Client: The site I'm asking about has a phenylalanine on a helix, in a Paenibacillus protein containing a polymorphic toxin type 35 domain. The binder is a nanobody.

Target: MFKRYESHVFSADHIKDGIMKLGKDRQLIFSSITEKIGSVDSSKFKQGSNQMHTKINGYDVTIRFYVNENGTVINVNTFMGTADRVIGNLIK

Starting nanobody: QVQLVESGGGLVQPGGSLRLSCAASGSVFRVLASGWYRQAPGKQRELVAHITSSGSTKYADSVKGRFTISRDNAKNTVYLQMNSLKPEDTAVYYCNELLYNRVSGDVFDLELYNSWGQGTQVTVSS

Folding the sequences together gives this model.
């Protein structure tokens, strides 16, 4: 079952915090997010909540996602800045 | 669901070469990143080589200059060319792909599948 990435990544709060600075449109921004997930060593993912800190278009961002029992990455969320709190496994 | 099948492993003398292949089959998908990992007995699995969909590559220090990762998107196959092999390269080699099946360009969250092959043995021995 698919989840809407616009409801989490492009929420009103995220837009207010500047998520649209990451790219020219939502599809490009989401592609940039997934490319950042793909750029790290995927053997470092752990079942459950995962978090990573990176830069997109020069801005610090926090990417969070869940890994289910089959190893599938779901519930991708992203917001501006480097979160102070780590939820789950921090991927370096 | 995508299935990954490694091939090309075997026994080779030090200084020799092998080319590993990892063929992906199954549903149509977009590949985000591909990698080769290895695991020797009693050791943790380690990243050997990584390639993103944009073509960016990364290698473990121990294999730089000797190994080359490449991907043929038309064949859904990722390769590892291994030259100047050493006994310390002996391991089971696993391919890994992170990929998604993109639904029509609407606002749905995509599932990213983290798929692993079963492995192919590489043994470097005199």
């Amino acid at each position: 079952m698919f989840k809407r990435y616009e409801s989490h990544v492009f929420s009103a709060d995220h837009i207010k915090d500047g998520i649209m600075k990451l790219g020219k449109d939502r599809q490009l921004i989401f592609s940039s997010i997934t490319e950042k997930i793909g750029s790290v060593d995927s053997s470092k993912f752990k079942q459950g909540s995962n978090q990573m800190h990176t830069k997109i278009n020069g801005y610090d961002v926090t990417i969070r996602f869940y890994v289910n029992e089959n190893g599938t990455v779901i519930n991708v969320n992203t917001f501006m800045g480097t979160a102070d709190r780590v939820i789950g496994n921090l991927i370096k | 669901q995508v299935q990954l099948v490694e091939s090309g492993g075997g026994l080779v003398q030090p200084g020799g070469s092998l080319r590993l292949s990892c063929a992906a089959s199954g549903s149509v998908f977009r590949v985000l990143a591909s990698g080769w990992y290895r695991q020797a007995p009693g050791k943790q699995r380690e990243l050997v080589a990584h390639i993103t969909s944009s073509g960016s590559t990364k290698y473990a220090d121990s294999v730089k200059g000797r190994f080359t990762i490449s991907r043929d998107n038309a064949k859904n196959t990722v390769y590892l060319q291994m030259n100047s092999l050493k006994p310390e390269d002996t391991a089971v080699y696993y391919c890994n792909e992170l990929l998604y099946n993109r639904v029509s360009g609407d606002v749905f969250d995509l599932e990213l599948y983290n798929s692993w092959g079963q492995g192919t043995q590489v043994t470097v021995s005199s």

Consultant: That is target F30. Numbering runs sequentially along each chain, without an antibody scheme. All structures and binding effects here are computed, not measured.

Client: Nanobody V107, in CDR3, has no steady contact, and L110 grazes target K3. Would you keep or drop V107G with L110Y?

Consultant: Drop it; predicted binding suffers greatly. No reliable pose emerges. Glycine may loosen the loop, but either substitution could be responsible.

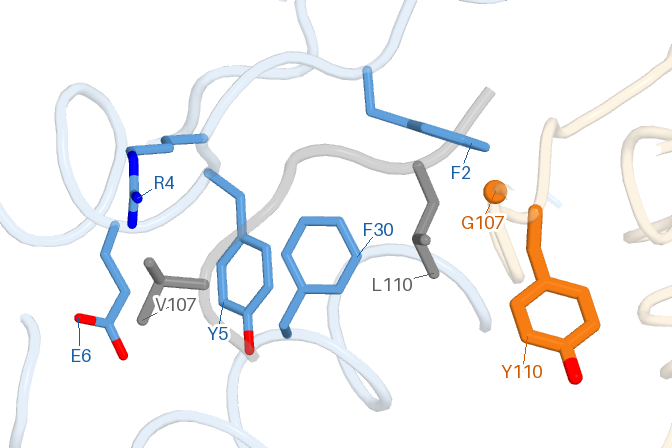
V107G and L110Y laid onto the earlier pose near target F2 and F30, with old side chains gray, new ones orange and target residues blue. In every panel, a dashed line is a polar contact in that particular model; some don't hold up in repeat predictions, and the text doesn't count them.

Client: In CDR3, F108 rests on target F2, and E111 on T72. How do F108Q and E111L affect recognition?

Consultant: Predicted recognition suffers, and the placement is uncertain. Losing a hydrophobic ring may contribute.

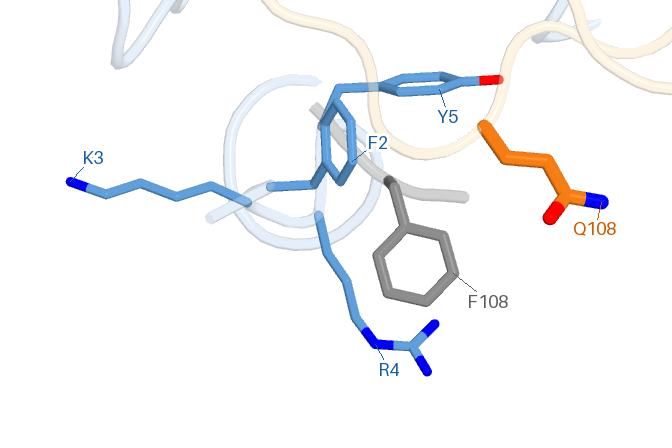
F108Q laid onto the earlier pose near target F2 and Y5.

Client: CDR3's L112 touches target T34 and V73, pairing backbones with V73. Weaker or stronger with L112N, plus V107Y at that contact-free position?

Consultant: Much weaker, by prediction, with no dependable pose. Asparagine may suit the greasy spot beside V73 poorly, though the tyrosine is not cleared.

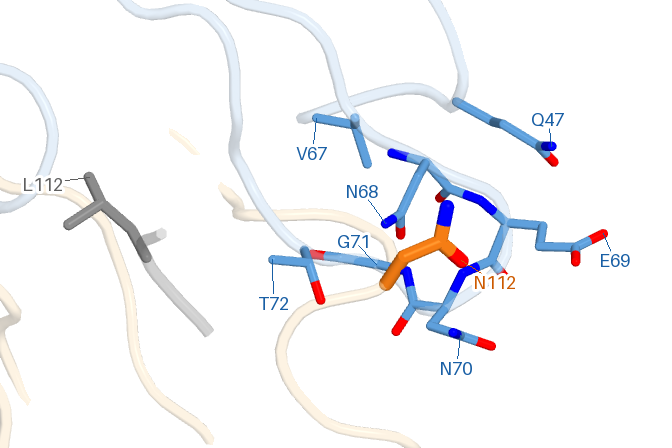
L112N laid onto the earlier pose near target G71 and T72.

Client: CDR2's H50 hydrogen-bonds to the target's G38 backbone and touches S39; L110 grazes K3. Classify H50N with L110F: enhancing, neutral or detrimental?

Consultant: Enhancing, in the prediction, so this becomes the running best. N50 retains the G38 bond, while F110 lies against target F2 and T34. The ring plausibly buries surface that leucine misses. Nanobody T52 also gains a bond to target E35, so credit is hard to assign.

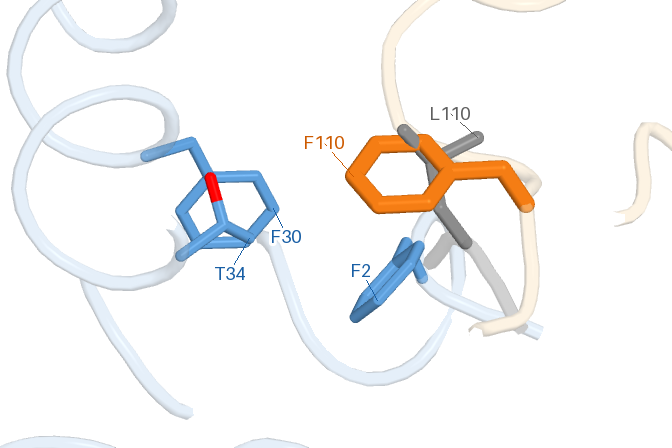
L110F beside target F2, F30 and T34.

Client: Now CDR3's L98 touches target F45, and F108 touches F2, E6, R26, Q27 and F30. Keep or drop L98K with F108W?

Consultant: Drop it; modelled binding suffers. K98 bonds to the target's G38 and V40 backbones, and W108 contacts Y5, E6, V9, F10 and F30. Nanobody D106 ends up near target E6, and that repulsion, or partly burying lysine, may outweigh the new contacts.

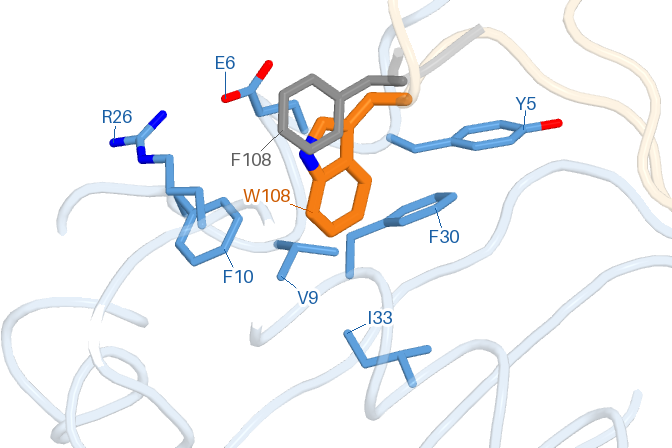
F108W among target Y5, V9, F10 and F30.

Client: CDR1's A33 sits against target G38, and CDR3's D109 brushes F2. What do A33L and D109S do to recognition?

Consultant: Predicted recognition suffers badly, leaving no trustworthy pose. Glycine lets a partner approach the helix closely, so leucine may simply not fit.

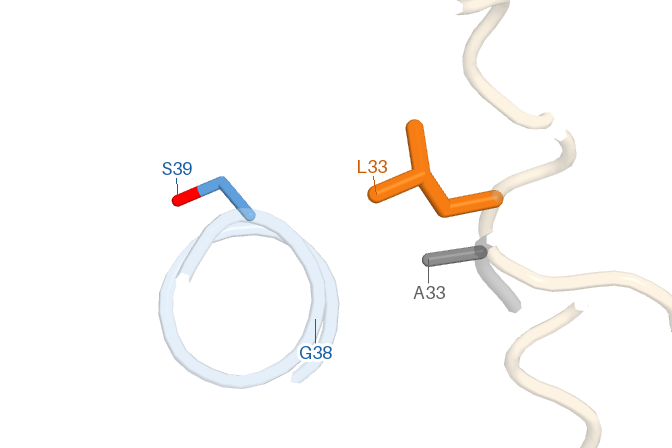
A33L beside target G38 and S39.

Client: CDR1's L32 touches target T34 and G38, and F108 still spans F2 to F30. Weaker or stronger with L32I and F108L?

Consultant: Stronger, as computed, and both carry forward. I32 touches T34, while L108 nestles against R26, I29 and F30. Nanobody R30 and Y100 now reach target F30, and D106 forms a salt bridge with R26. The smaller leucine may let CDR3 settle around the helix, though neither substitution is tested alone.

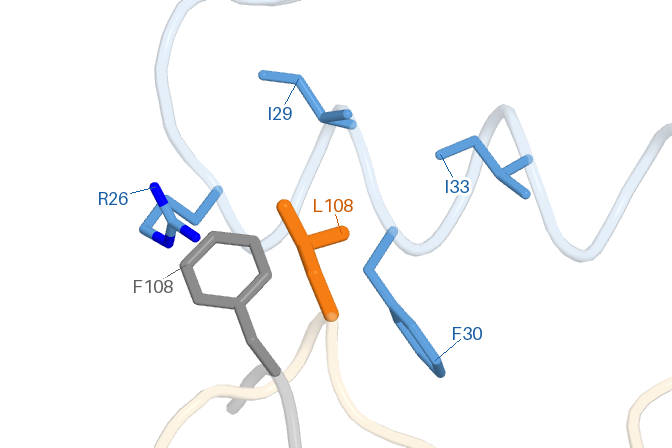
F108L beside target R26, I29 and F30, with the old binder laid onto the new pose.

Client: I32 leans on target T34, and D109 now hydrogen-bonds to H8. How would you classify I32S with D109E?

Consultant: Strongly detrimental to predicted affinity. The pose moves, S32 bonds to the T34 backbone, and E109 only skims target M1 and K3. A polar bond seems a poor trade for isoleucine's packing, but the H8 bond also goes.

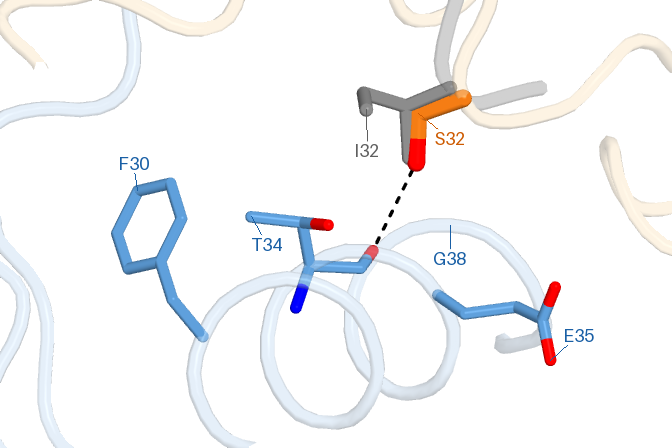
I32S beside target T34, E35 and G38.

Client: A33 meets target G38, Y100 meets F30, and L108 meets R26, I29 and F30. Keep or drop A33S, Y100V and L108S together?

Consultant: Drop them; predicted binding falls sharply. S33 adds a bond to the G38 backbone, but V100 and S108 make no lasting contact, and the R26 salt bridge disappears. Uncovering F30 is the likely cost.

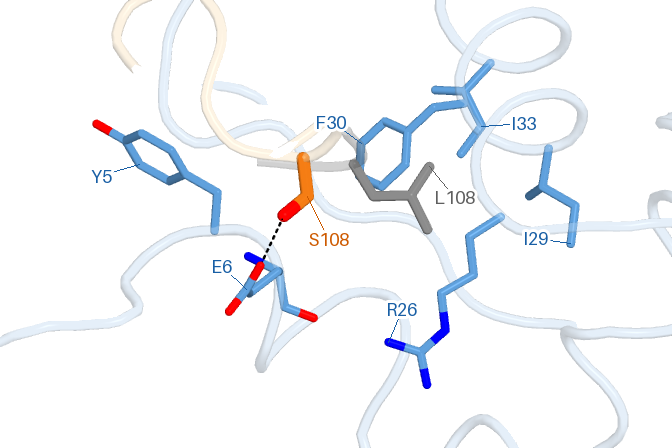
L108S near target R26, I29 and F30.

Client: CDR2's T52 bonds to target E35 and touches S39; E111 lies along T72 and I74. How does recognition respond to T52I with E111L?

Consultant: It suffers heavily in the prediction. I52 keeps only S39, and L111 touches Y5 and T72. Nanobody S54 also loses its E35 bond, though S53 gains one. The carboxylate probably prefers threonine's hydroxyl, but E111L appears in an earlier losing mutant too.

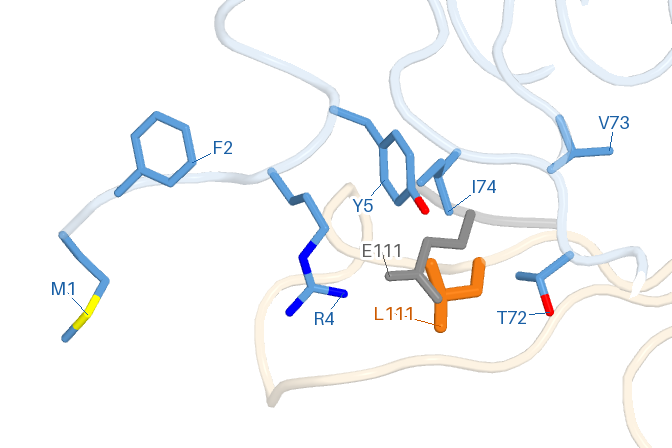
E111L near target Y5, T72 and I74.

Client: CDR3's V103 grazes target R4, L108 holds R26, I29 and F30, and D109 bonds to H8. Weaker or stronger with V103S, L108Y and D109N?

Consultant: Weaker, computationally. S103 has no stable partner, Y108 touches target F10 instead, and N109 touches E6. The R26 salt bridge is lost. Tyrosine may be too bulky for leucine's niche.

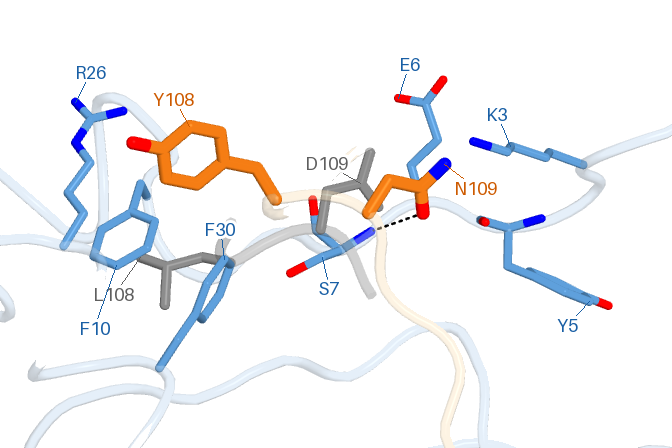
L108Y and D109N near target E6, F10 and F30.

Client: V107 now contacts target R26, Q27 and F30, with V103 and D109 as before. How do you classify V103A, V107I and D109P?

Consultant: Highly detrimental, by prediction. The binder repositions: A103 brushes target F2, I107 scarcely reaches Q27, and P109 lands on F30. The salt bridge breaks again, perhaps because proline reshapes the loop.

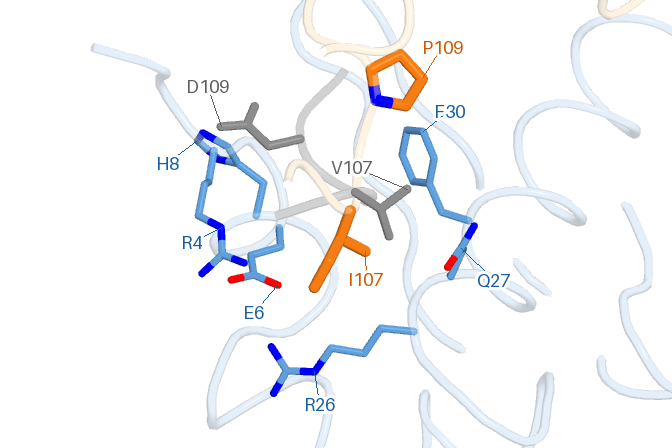
V107I and D109P near target R26, Q27 and F30.

Client: In CDR3, E111 touches target T72 and I74, L112 touches I37 and pairs with V73, and N114 skims S42, F45 and G71. Keep or drop E111N, L112I and N114E?

Consultant: Keep them; predicted binding improves, giving a new running best. N111 and I112 preserve those contacts, while E114 bonds to target S42 as nanobody N96 lets go of it. Isoleucine favors extended backbones and may steady the V73 pairing, though the contacts do little to explain the gain.

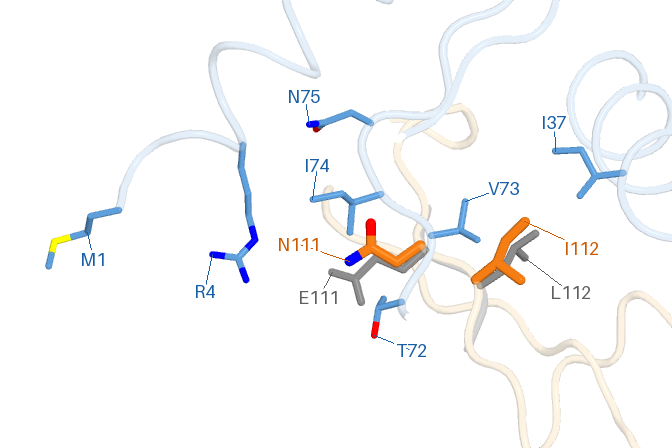
L112I and E111N beside target I37, T72, V73 and I74.

Client: I32 touches target T34, D109 now has no steady partner, and F110 covers F30, T34 and V76. What happens to recognition with I32L, D109A and F110M?

Consultant: Predicted recognition suffers severely, and no convincing pose remains. Flexible methionine may be a poor replacement for the flat ring.

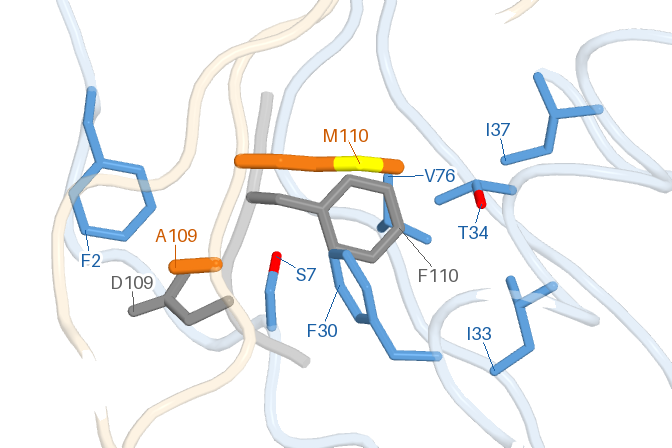
F110M and D109A near target F30, T34 and V76.

Client: From those same contacts, weaker or stronger with just I32L and F110L?

Consultant: Far weaker, in the model. L32 touches target T34 and G38, but L110 keeps only F30. Nanobody Y100 leaves F30, and the R26 salt bridge goes. The ring probably anchors CDR3, although I32L accompanies both replacements of F110.

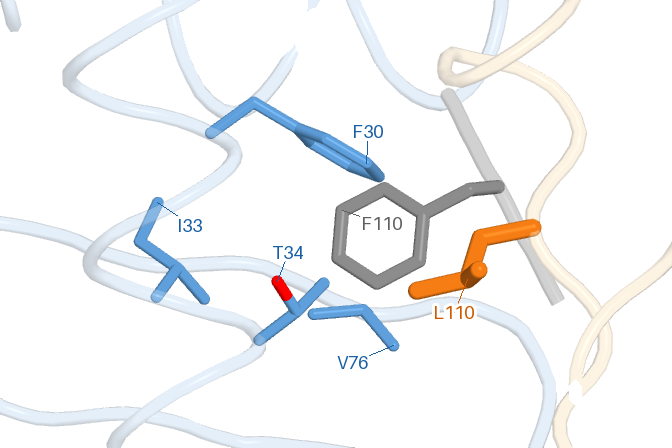
F110L near target F30, T34 and V76.

Client: Y100 rests on target F30, and I112 on I37 and V73. Your classification of Y100K with I112V?

Consultant: Very detrimental to predicted affinity, with no credible pose. Both reduce hydrophobic surface, so either could matter.

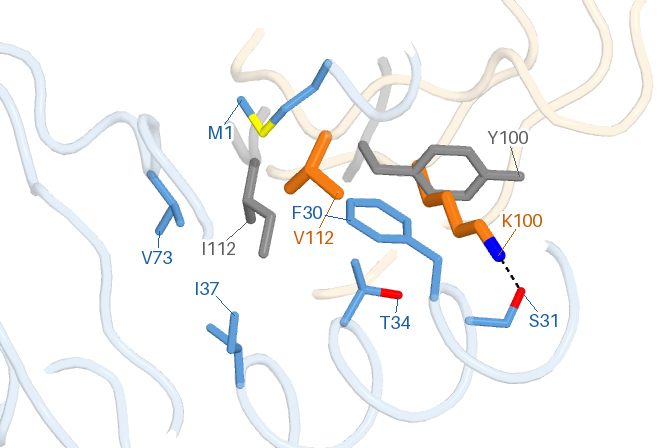
I112V and Y100K near target F30, I37 and V73.

Client: Which design is best overall?

Consultant: The one carrying L32I, H50N, F108L, L110F, E111N, L112I and N114E. It is predicted to bind far better than the start, with a confidently modelled interface.

Its sequence: QVQLVESGGGLVQPGGSLRLSCAASGSVFRVIASGWYRQAPGKQRELVANITSSGSTKYADSVKGRFTISRDNAKNTVYLQMNSLKPEDTAVYYCNELLYNRVSGDVLDFNIYESWGQGTQVTVSS

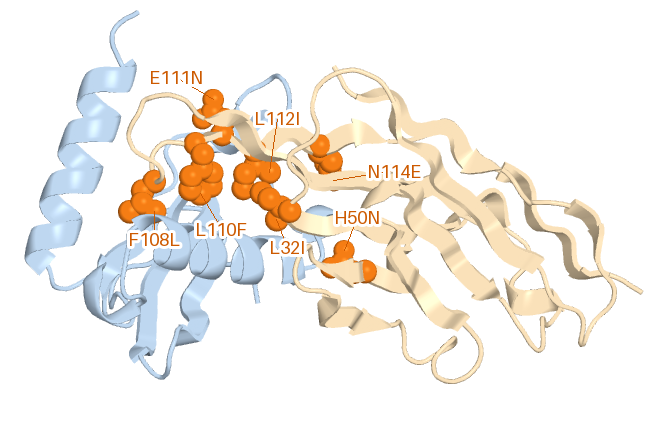
The final complex, with the target pale blue, the binder pale orange and side chains that differ from the start as orange spheres.

Client: So what does this target want?

Consultant: The predictions favor hydrophobic cover around target F30, from nanobody Y100, V107, L108 and F110, with D106 pairing with target R26 alongside. Leucine appears to suit position 108, and phenylalanine 110. Nanobody I112 supplies a branched hydrophobe at target I37 and V73, plus backbone pairing.

Further along, they favor I32 against target T34 and a small A33 against G38. Polar nanobody groups complete the interface: N50 for the G38 backbone, T52 and S54 for E35, Y37 for D41 and S42, and E114 for S42.

They disfavor bulk at nanobody 33, large rings at 108, polar replacements at 32, 108 or 112, and losing the rings at 100 and 110 or the hydroxyl at 52. Every mutant combines substitutions, so each single-position preference remains an inference.